Reshaping a minibinder against a bacterial short-chain dehydrogenase/reductase

The starting design is a minibinder of 66 residues, with three strands and a helix, set against a bacterial short-chain dehydrogenase/reductase (SDR). Every structure here is a model, and computation rather than experiment decides whether a change helps, harms or makes no difference.

The target sequence: MAQAAIPFLKEGDAIINTGSIVGLVGHPHQIDYASTKGAIHTFTKSLAAYLGEKKIRVNAVLPGPIWTPLIPGTMLKEDLQQFGDATMLGRPGQPEELAPSYVYFASQDGSYSTGSLLEVTGGMPKTS

The starting binder: MKKFKFEFELYDKEKKRTKRVLIIAPEPSKNSDEYAEFLDELLPAIAKYSRKRYNIKLIRIEEIEQ

Here is the predicted structure of the unmutated complex.
Amino acid sequence: MAQAAIPFLKEGDAIINTGSIVGLVGHPHQIDYASTKGAIHTFTKSLAAYLGEKKIRVNAVLPGPIWTPLIPGTMLKEDLQQFGDATMLGRPGQPEELAPSYVYFASQDGSYSTGSLLEVTGGMPKTS
Amino acid sequence: MKKFKFEFELYDKEKKRTKRVLIIAPEPSKNSDEYAEFLDELLPAIAKYSRKRYNIKLIRIEEIEQ
């Protein structure tokens, strides 16, 4: 999978995966999705270790609740009214609030970051 | 399980250097909500945010086999 792309990468290149906060904390109604995202998080760390000697950085952005035009059409009305309320910031984020994290990981600004899972979530409590 | 690789070229206007960036959007298909949100919302936001210092160019979208 990602190993098939390795021959095209050189020093200074970067890989950015998209995880999710539910891959860290789980979700009782998104069991398969959360498991898939958890696998991506572990994969990110493993691939970063593997590619470190080639100076290729591998990181992941882990979004919390992000408001998009698709959200109103994909959720029950009651759930829409509470979307993002559980975050420490008390609101969902916008796509524009994720973008800087991708640019940070992609650019020289993130040159010392590899194997990192960056939560961009509005503050999601981590529970057992 | 299907995954999609989004390959970008990022040109640093200050350093006049180009680098390749891969963003891997996990599954399931081109019609999934996550894939559509990535194309329609996140990518434009990344491009808009980056424009001050970088030119970003989508090179290709590729389905990845496991």

The binder's second strand pairs with a target strand, with R20, L22 and I24 making backbone hydrogen bonds to target A14 and I16. The binder's helix lays L42, A45, I46 and Y49 along the target's helical stretch from P95 to V103. Nearby, binder R53 forms a salt bridge with target D109. Each mutant is built on, and compared with, the baseline, meaning the best design so far.

The first mutant combines A45->I and Y49->E. In the baseline, A45 rests on target P95 and E96, and Y49 covers target P100 and V103. The mutant ranks far lower, and the prediction cannot place it reliably. A branched side chain may crowd the alanine's spot, or a charge may suit the tyrosine's nonpolar patch poorly.

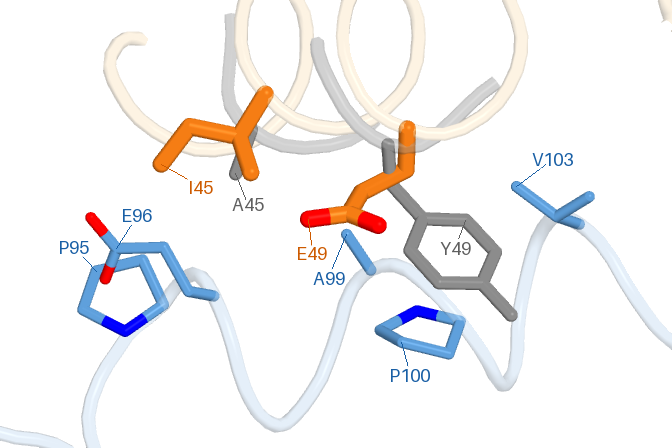
A45->I and Y49->E near target P95, E96, A99, P100 and V103, with old side chains gray, new ones orange and target residues blue. Each close-up shows one of several predicted models, with close polar atoms joined by dashes; the text goes by what most predictions agree on, which may be fewer bonds.

Next, Y49->M replaces the same tyrosine, while K15->Q alters a loop residue that grazes target Q108. The ranking is about level, so the baseline stays. Q15 remains marginal, and M49 covers target A99, P100 and V103, suggesting that a nonpolar chain can stand in for the ring.

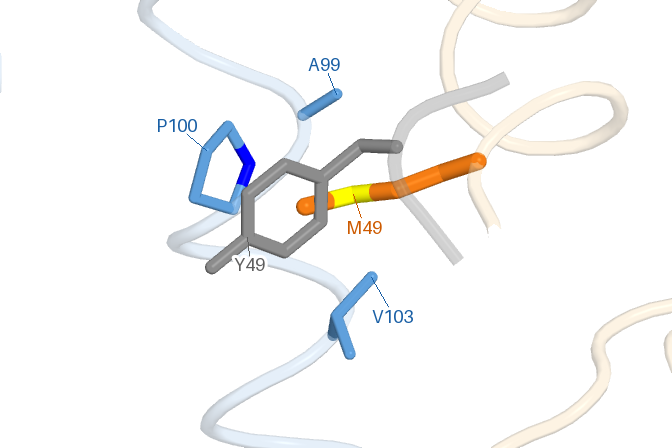
Y49->M beside target A99, P100 and V103.

E41->K and L42->P change neighbors in the helix. E41 lies against target T68, P69 and P95, and L42 against target L98 and Y102. This mutant comes out behind in the prediction, with no dependable placement. Proline is a plausible cause, since it interrupts a helix's hydrogen bonding, but the charge reversal could also contribute.

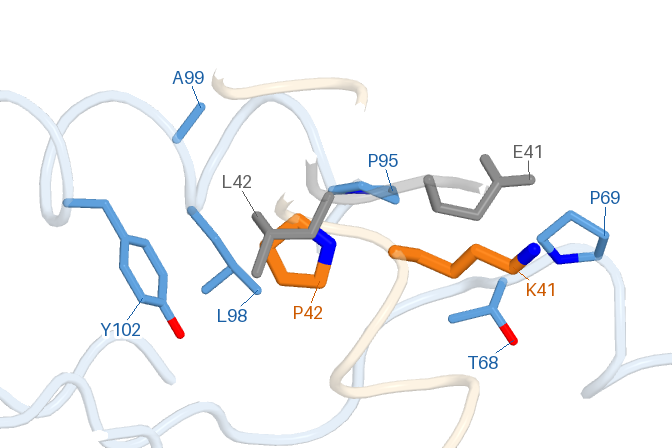
E41->K and L42->P with target T68, P69, P95, L98 and Y102.

A25->F enlarges a second-strand residue with no settled contact, and E34->Q neutralizes a glutamate that forms a salt bridge with target K37. The modelled interface improves, and this becomes the baseline. F25 sits against target T18 and Y102, Q34 only brushes target L70 and I71, and binder F38 gains target I66 and L98. The added packing may outweigh the lost salt bridge, although neither swap is tested alone.

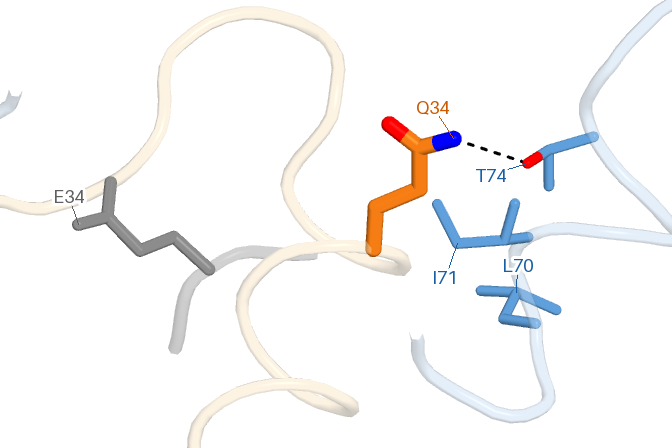
E34->Q near target L70, I71 and T74, with the old binder overlaid on the new pose.

I24->T changes a residue whose backbone now pairs with target I16 and T18, while Y35->D changes one with no regular partner. The result ranks lower. T24 keeps the pairing and adds a hydrogen bond to target N17, and D35 bonds with target Y33 and K37, but binder F25 loses target Y102. Polar groups must shed water to meet, and these new bonds may not repay that cost.

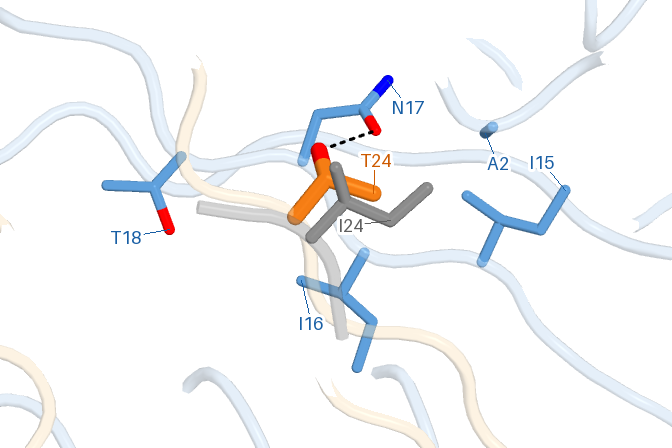
I24->T alongside target I15, I16, N17 and T18.

E7->I in the first strand and S32->A in a loop replace residues that do not consistently reach the target. The mutant is expected to be a weaker binder. Neither new residue engages the target, and binder M1 loses target T36, so the contacts explain little.

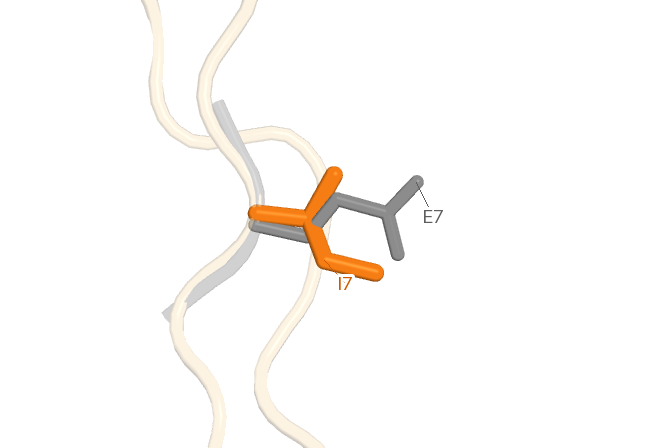
E7->I, with no target residue close enough to draw.

Another mutant joins S29->G, in a loop free of the target, with E37->R. Binder E37 lies along target T68, P69 and L70, hydrogen bonding to T68 and the L70 backbone. The pair comes out ahead in the prediction and is carried forward. R37 rests on target I71, G29 stays free, binder N31 and Q34 reach target V25, and the binder's I24 backbone gains a hydrogen bond to target T18. Perhaps the loop and helix settle more favorably, even though F25 loses target Y102.

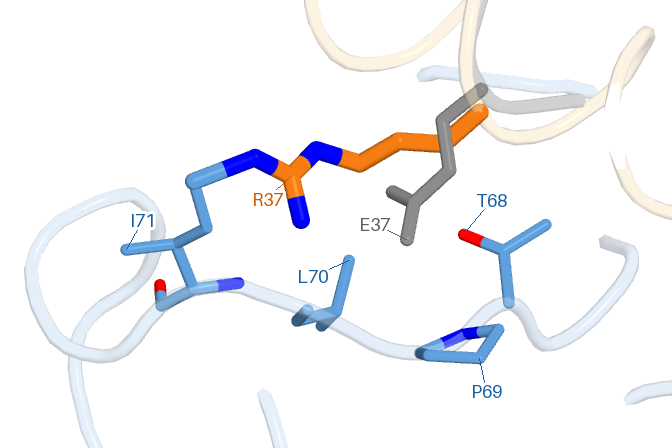
E37->R beside target T68, P69, L70 and I71.

K30->Y alters another unengaged loop residue, and E41->H the helix position facing target T68, P69 and P95. The ranking hardly moves, and neither swap is kept. H41 holds the same partners while Y30 skims target V25, so a negative charge at binder position 41 seems dispensable.

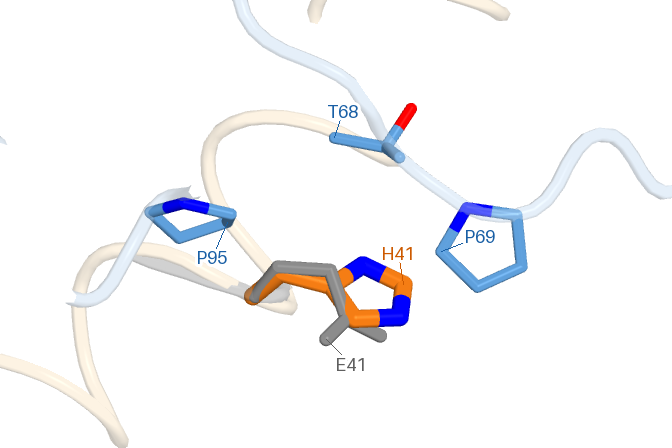
E41->H with target T68, P69 and P95.

Binder K5 leans on target A5, and binder E65 just reaches target M1. With K5->Y and E65->K, the modelled interface deteriorates sharply. Neither replacement holds a contact, and binder I24 and P26 lose interactions with target T18. Changes in the flanking strands may be disturbing the strand that pairs with the target.

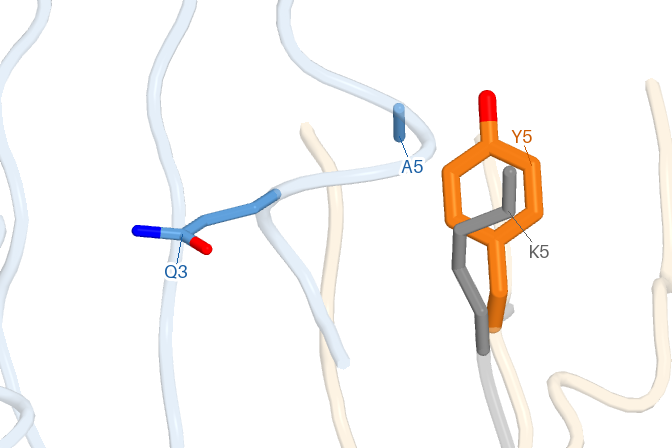
K5->Y near target Q3 and A5.

Q34->K and Y54->R introduce positive charges. Q34 touches target V25, while Y54 rests on target V103 and S107 and hydrogen bonds to the serine. This mutant ranks far lower. The binder shifts, neither new residue finds a lasting partner, and binder L10 and L22 lose target A106 and L9, respectively. Arginine probably cannot reproduce tyrosine's mix of flat ring and hydroxyl, though the lysine may share the blame.

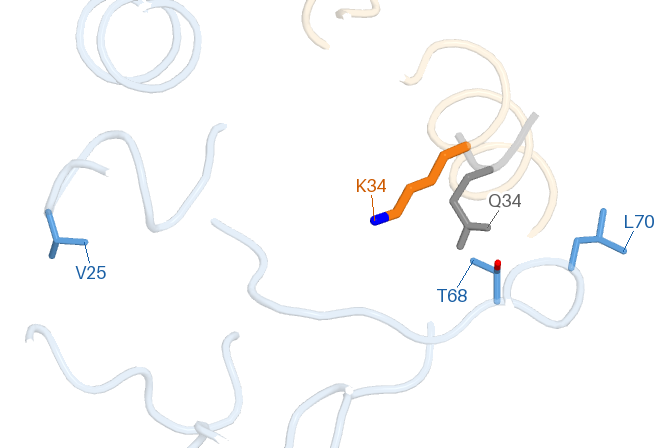
Q34->K with target V25, T68 and L70.

I46->M changes a residue seated on target A99 and Y102, and R53->K changes the salt bridge partner of target D109. The mutant is expected to be a stronger binder and becomes the baseline. K53 keeps the salt bridge, and M46 adds target V103 to its partners. Binder F25 regains target Y102, and L42 gains target A99. Unbranched, flexible methionine may fit this surface better, but its effect is not separated from the lysine's.

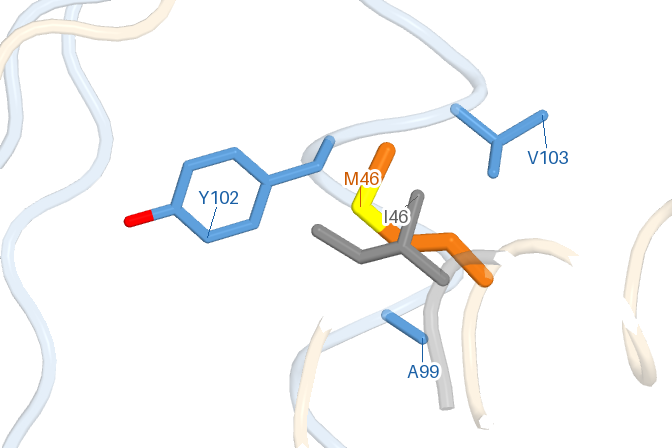
I46->M against target A99, Y102 and V103.

L22->I now accompanies K30->Y. L22 nestles against target L9 and I15, while K30 has no stable contact. The design comes out behind in the prediction. I22 keeps its backbone pairing but loses target I15, Y30 stays unengaged, and F25 slips off target Y102. These losses may matter, but cannot be assigned to either swap.

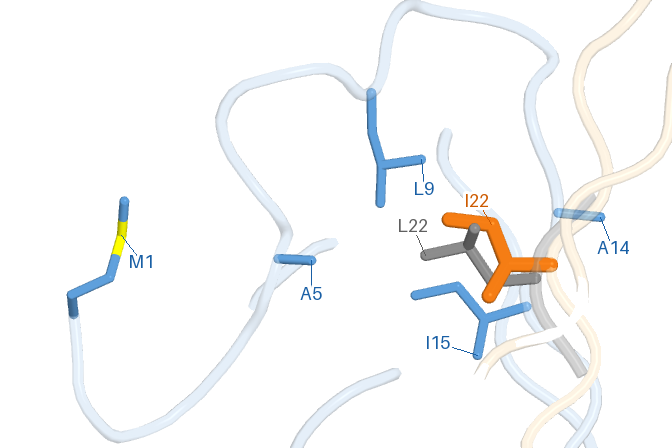
L22->I among target M1, A5, L9, A14 and I15.

The same L22->I swap is then paired with E7->T, at a position that sits clear of the target. This time the ranking is essentially unchanged, and the baseline stays. T7 remains clear, and I22 retains both target L9 and I15. Isoleucine thus appears tolerable, and the previous drop may reflect its combination with K30->Y.

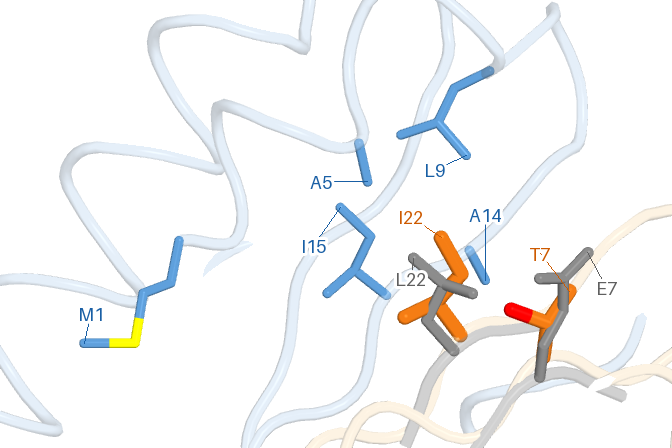
L22->I and E7->T with target M1, A5, L9, A14 and I15.

K19->L removes a lysine that hydrogen bonds to the backbone of target G12 and A106, close to the similarly charged target R57. F38->K replaces a ring lying on target T68 and L98. The modelled interface deteriorates. L19 still touches target G12 but lacks those bonds, and K38 merely grazes target L70. Any relief from charge repulsion seems too small to offset the lost bonding and packing.

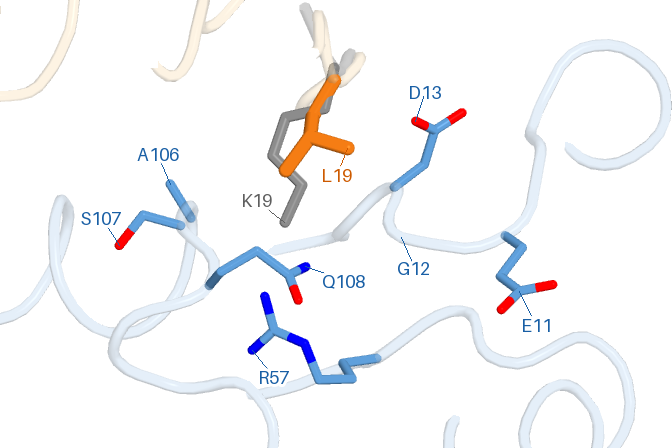
K19->L near target G12, D13, R57, A106 and S107.

In the next mutant, the swaps are R20->E and I64->L. R20 lies against target L9 and D13, its backbone bonding to D13 and A14, and I64 touches target M1 and A2. The design falls far behind in the prediction. E20 loses those contacts and puts a negative charge near target D13, while L64 disengages. Repulsion at the end of the paired strand is a likely contributor.

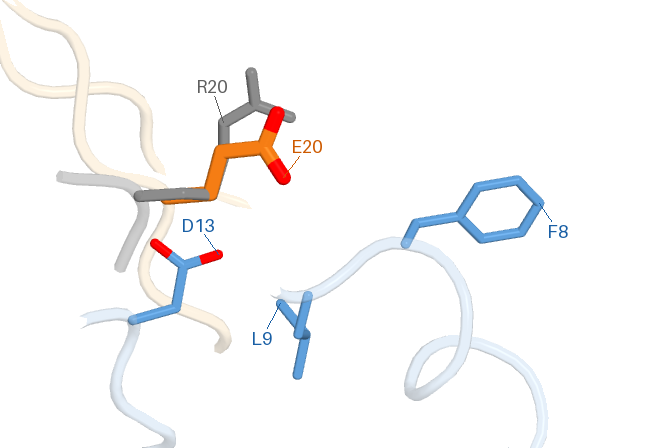
R20->E beside target F8, L9 and D13.

E41->S and Y49->Q return to the helix, where E41 meets target P69 and P95, and Y49 meets target P100 and V103. The mutant ranks lower. S41 keeps only target P95, and Q49 only target P100. The earlier histidine and methionine preserved these positions' contacts, so reduced coverage may be the trouble here.

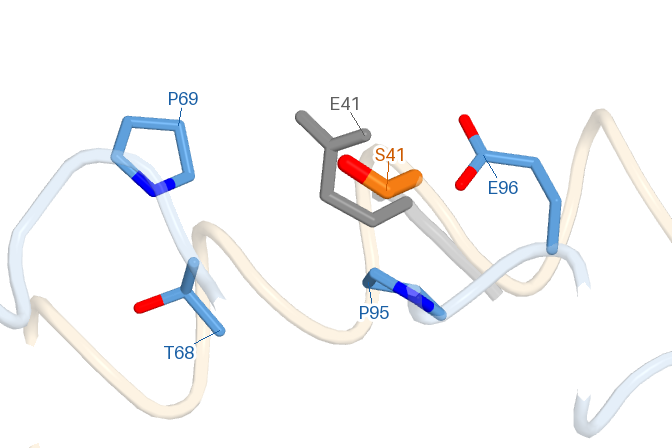
E41->S with target T68, P69, P95 and E96.

I23->V trims a side chain touching target I16 and Y102, and M46->F puts a ring where methionine meets target A99, Y102 and V103. The result is expected to be a much weaker binder. V23 keeps its partners, but F46 loses target A99 and binder L10 loses target S107. These modest changes do not fully explain the drop, though a rigid ring may fit poorly or valine may leave a gap.

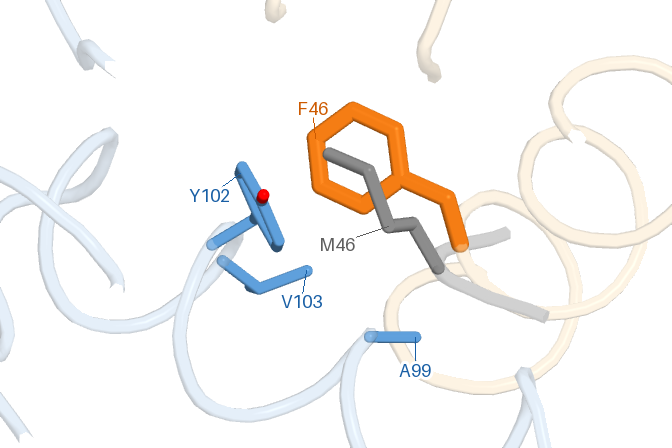
M46->F against target A99, Y102 and V103.

K3->W and L10->N both fall in the first strand. K3 only skims target F43, whereas L10 rests on target A106 and S107. The modelled interface deteriorates greatly. The binder moves, W3 finds target A5, N10 has no lasting contact, and F25 loses target Y102. Losing a nonpolar anchor, accommodating a bulky tryptophan, or both could drive the shift.

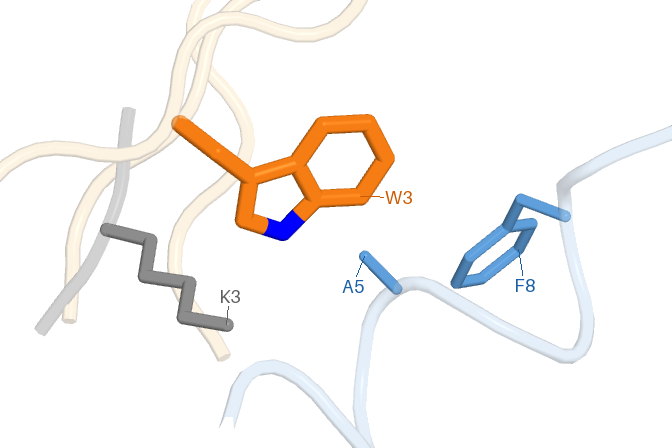
K3->W near target A5 and F8, with the old binder overlaid on the new pose.

The best design overall carries A25->F, S29->G, E34->Q, E37->R, I46->M and R53->K. It ranks far higher than the start, and its interface is predicted with confidence.

Its sequence: MKKFKFEFELYDKEKKRTKRVLIIFPEPGKNSDQYARFLDELLPAMAKYSRKKYNIKLIRIEEIEQ

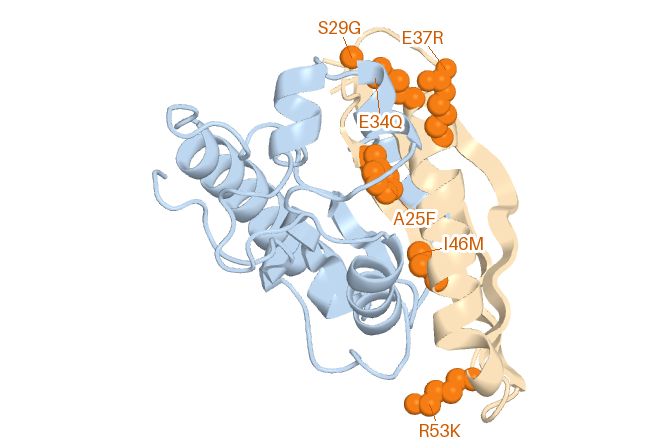
The final complex, with the target pale blue, the binder pale orange and side chains that differ from the start as orange spheres.

Against this target, the predictions favor a paired strand backed by close nonpolar packing. Binder positions 20, 22 and 24 supply backbone bonds to target A14, I16 and T18. The favored strand has lysine at 19 for hydrogen bonding, arginine at 20 beside target D13, leucine or isoleucine at 22, isoleucines at 23 and 24, and phenylalanine at 25 reaching target Y102.

On the binder's helix, they favor F38, L42 and a flexible M46 over the target's L98 to V103 surface, with a small residue at 45 and tyrosine or methionine at 49. Position 41 accepts glutamate or histidine. Around the edge, binder L10 covers target A106, Y54 offers a ring to target V103 and a hydroxyl to S107, and a positive residue at 53 meets target D109.

Since the swaps come in pairs, the cautions are inferences. The predictions disfavor charged or small polar replacements at the nonpolar anchors, an acid beside target D13, proline within the helix, and rigid bulk at binder positions 45 and 46. They tend to favor designs that preserve both strand pairing and packing, and extra hydrogen bonds alone do not ensure a higher rank.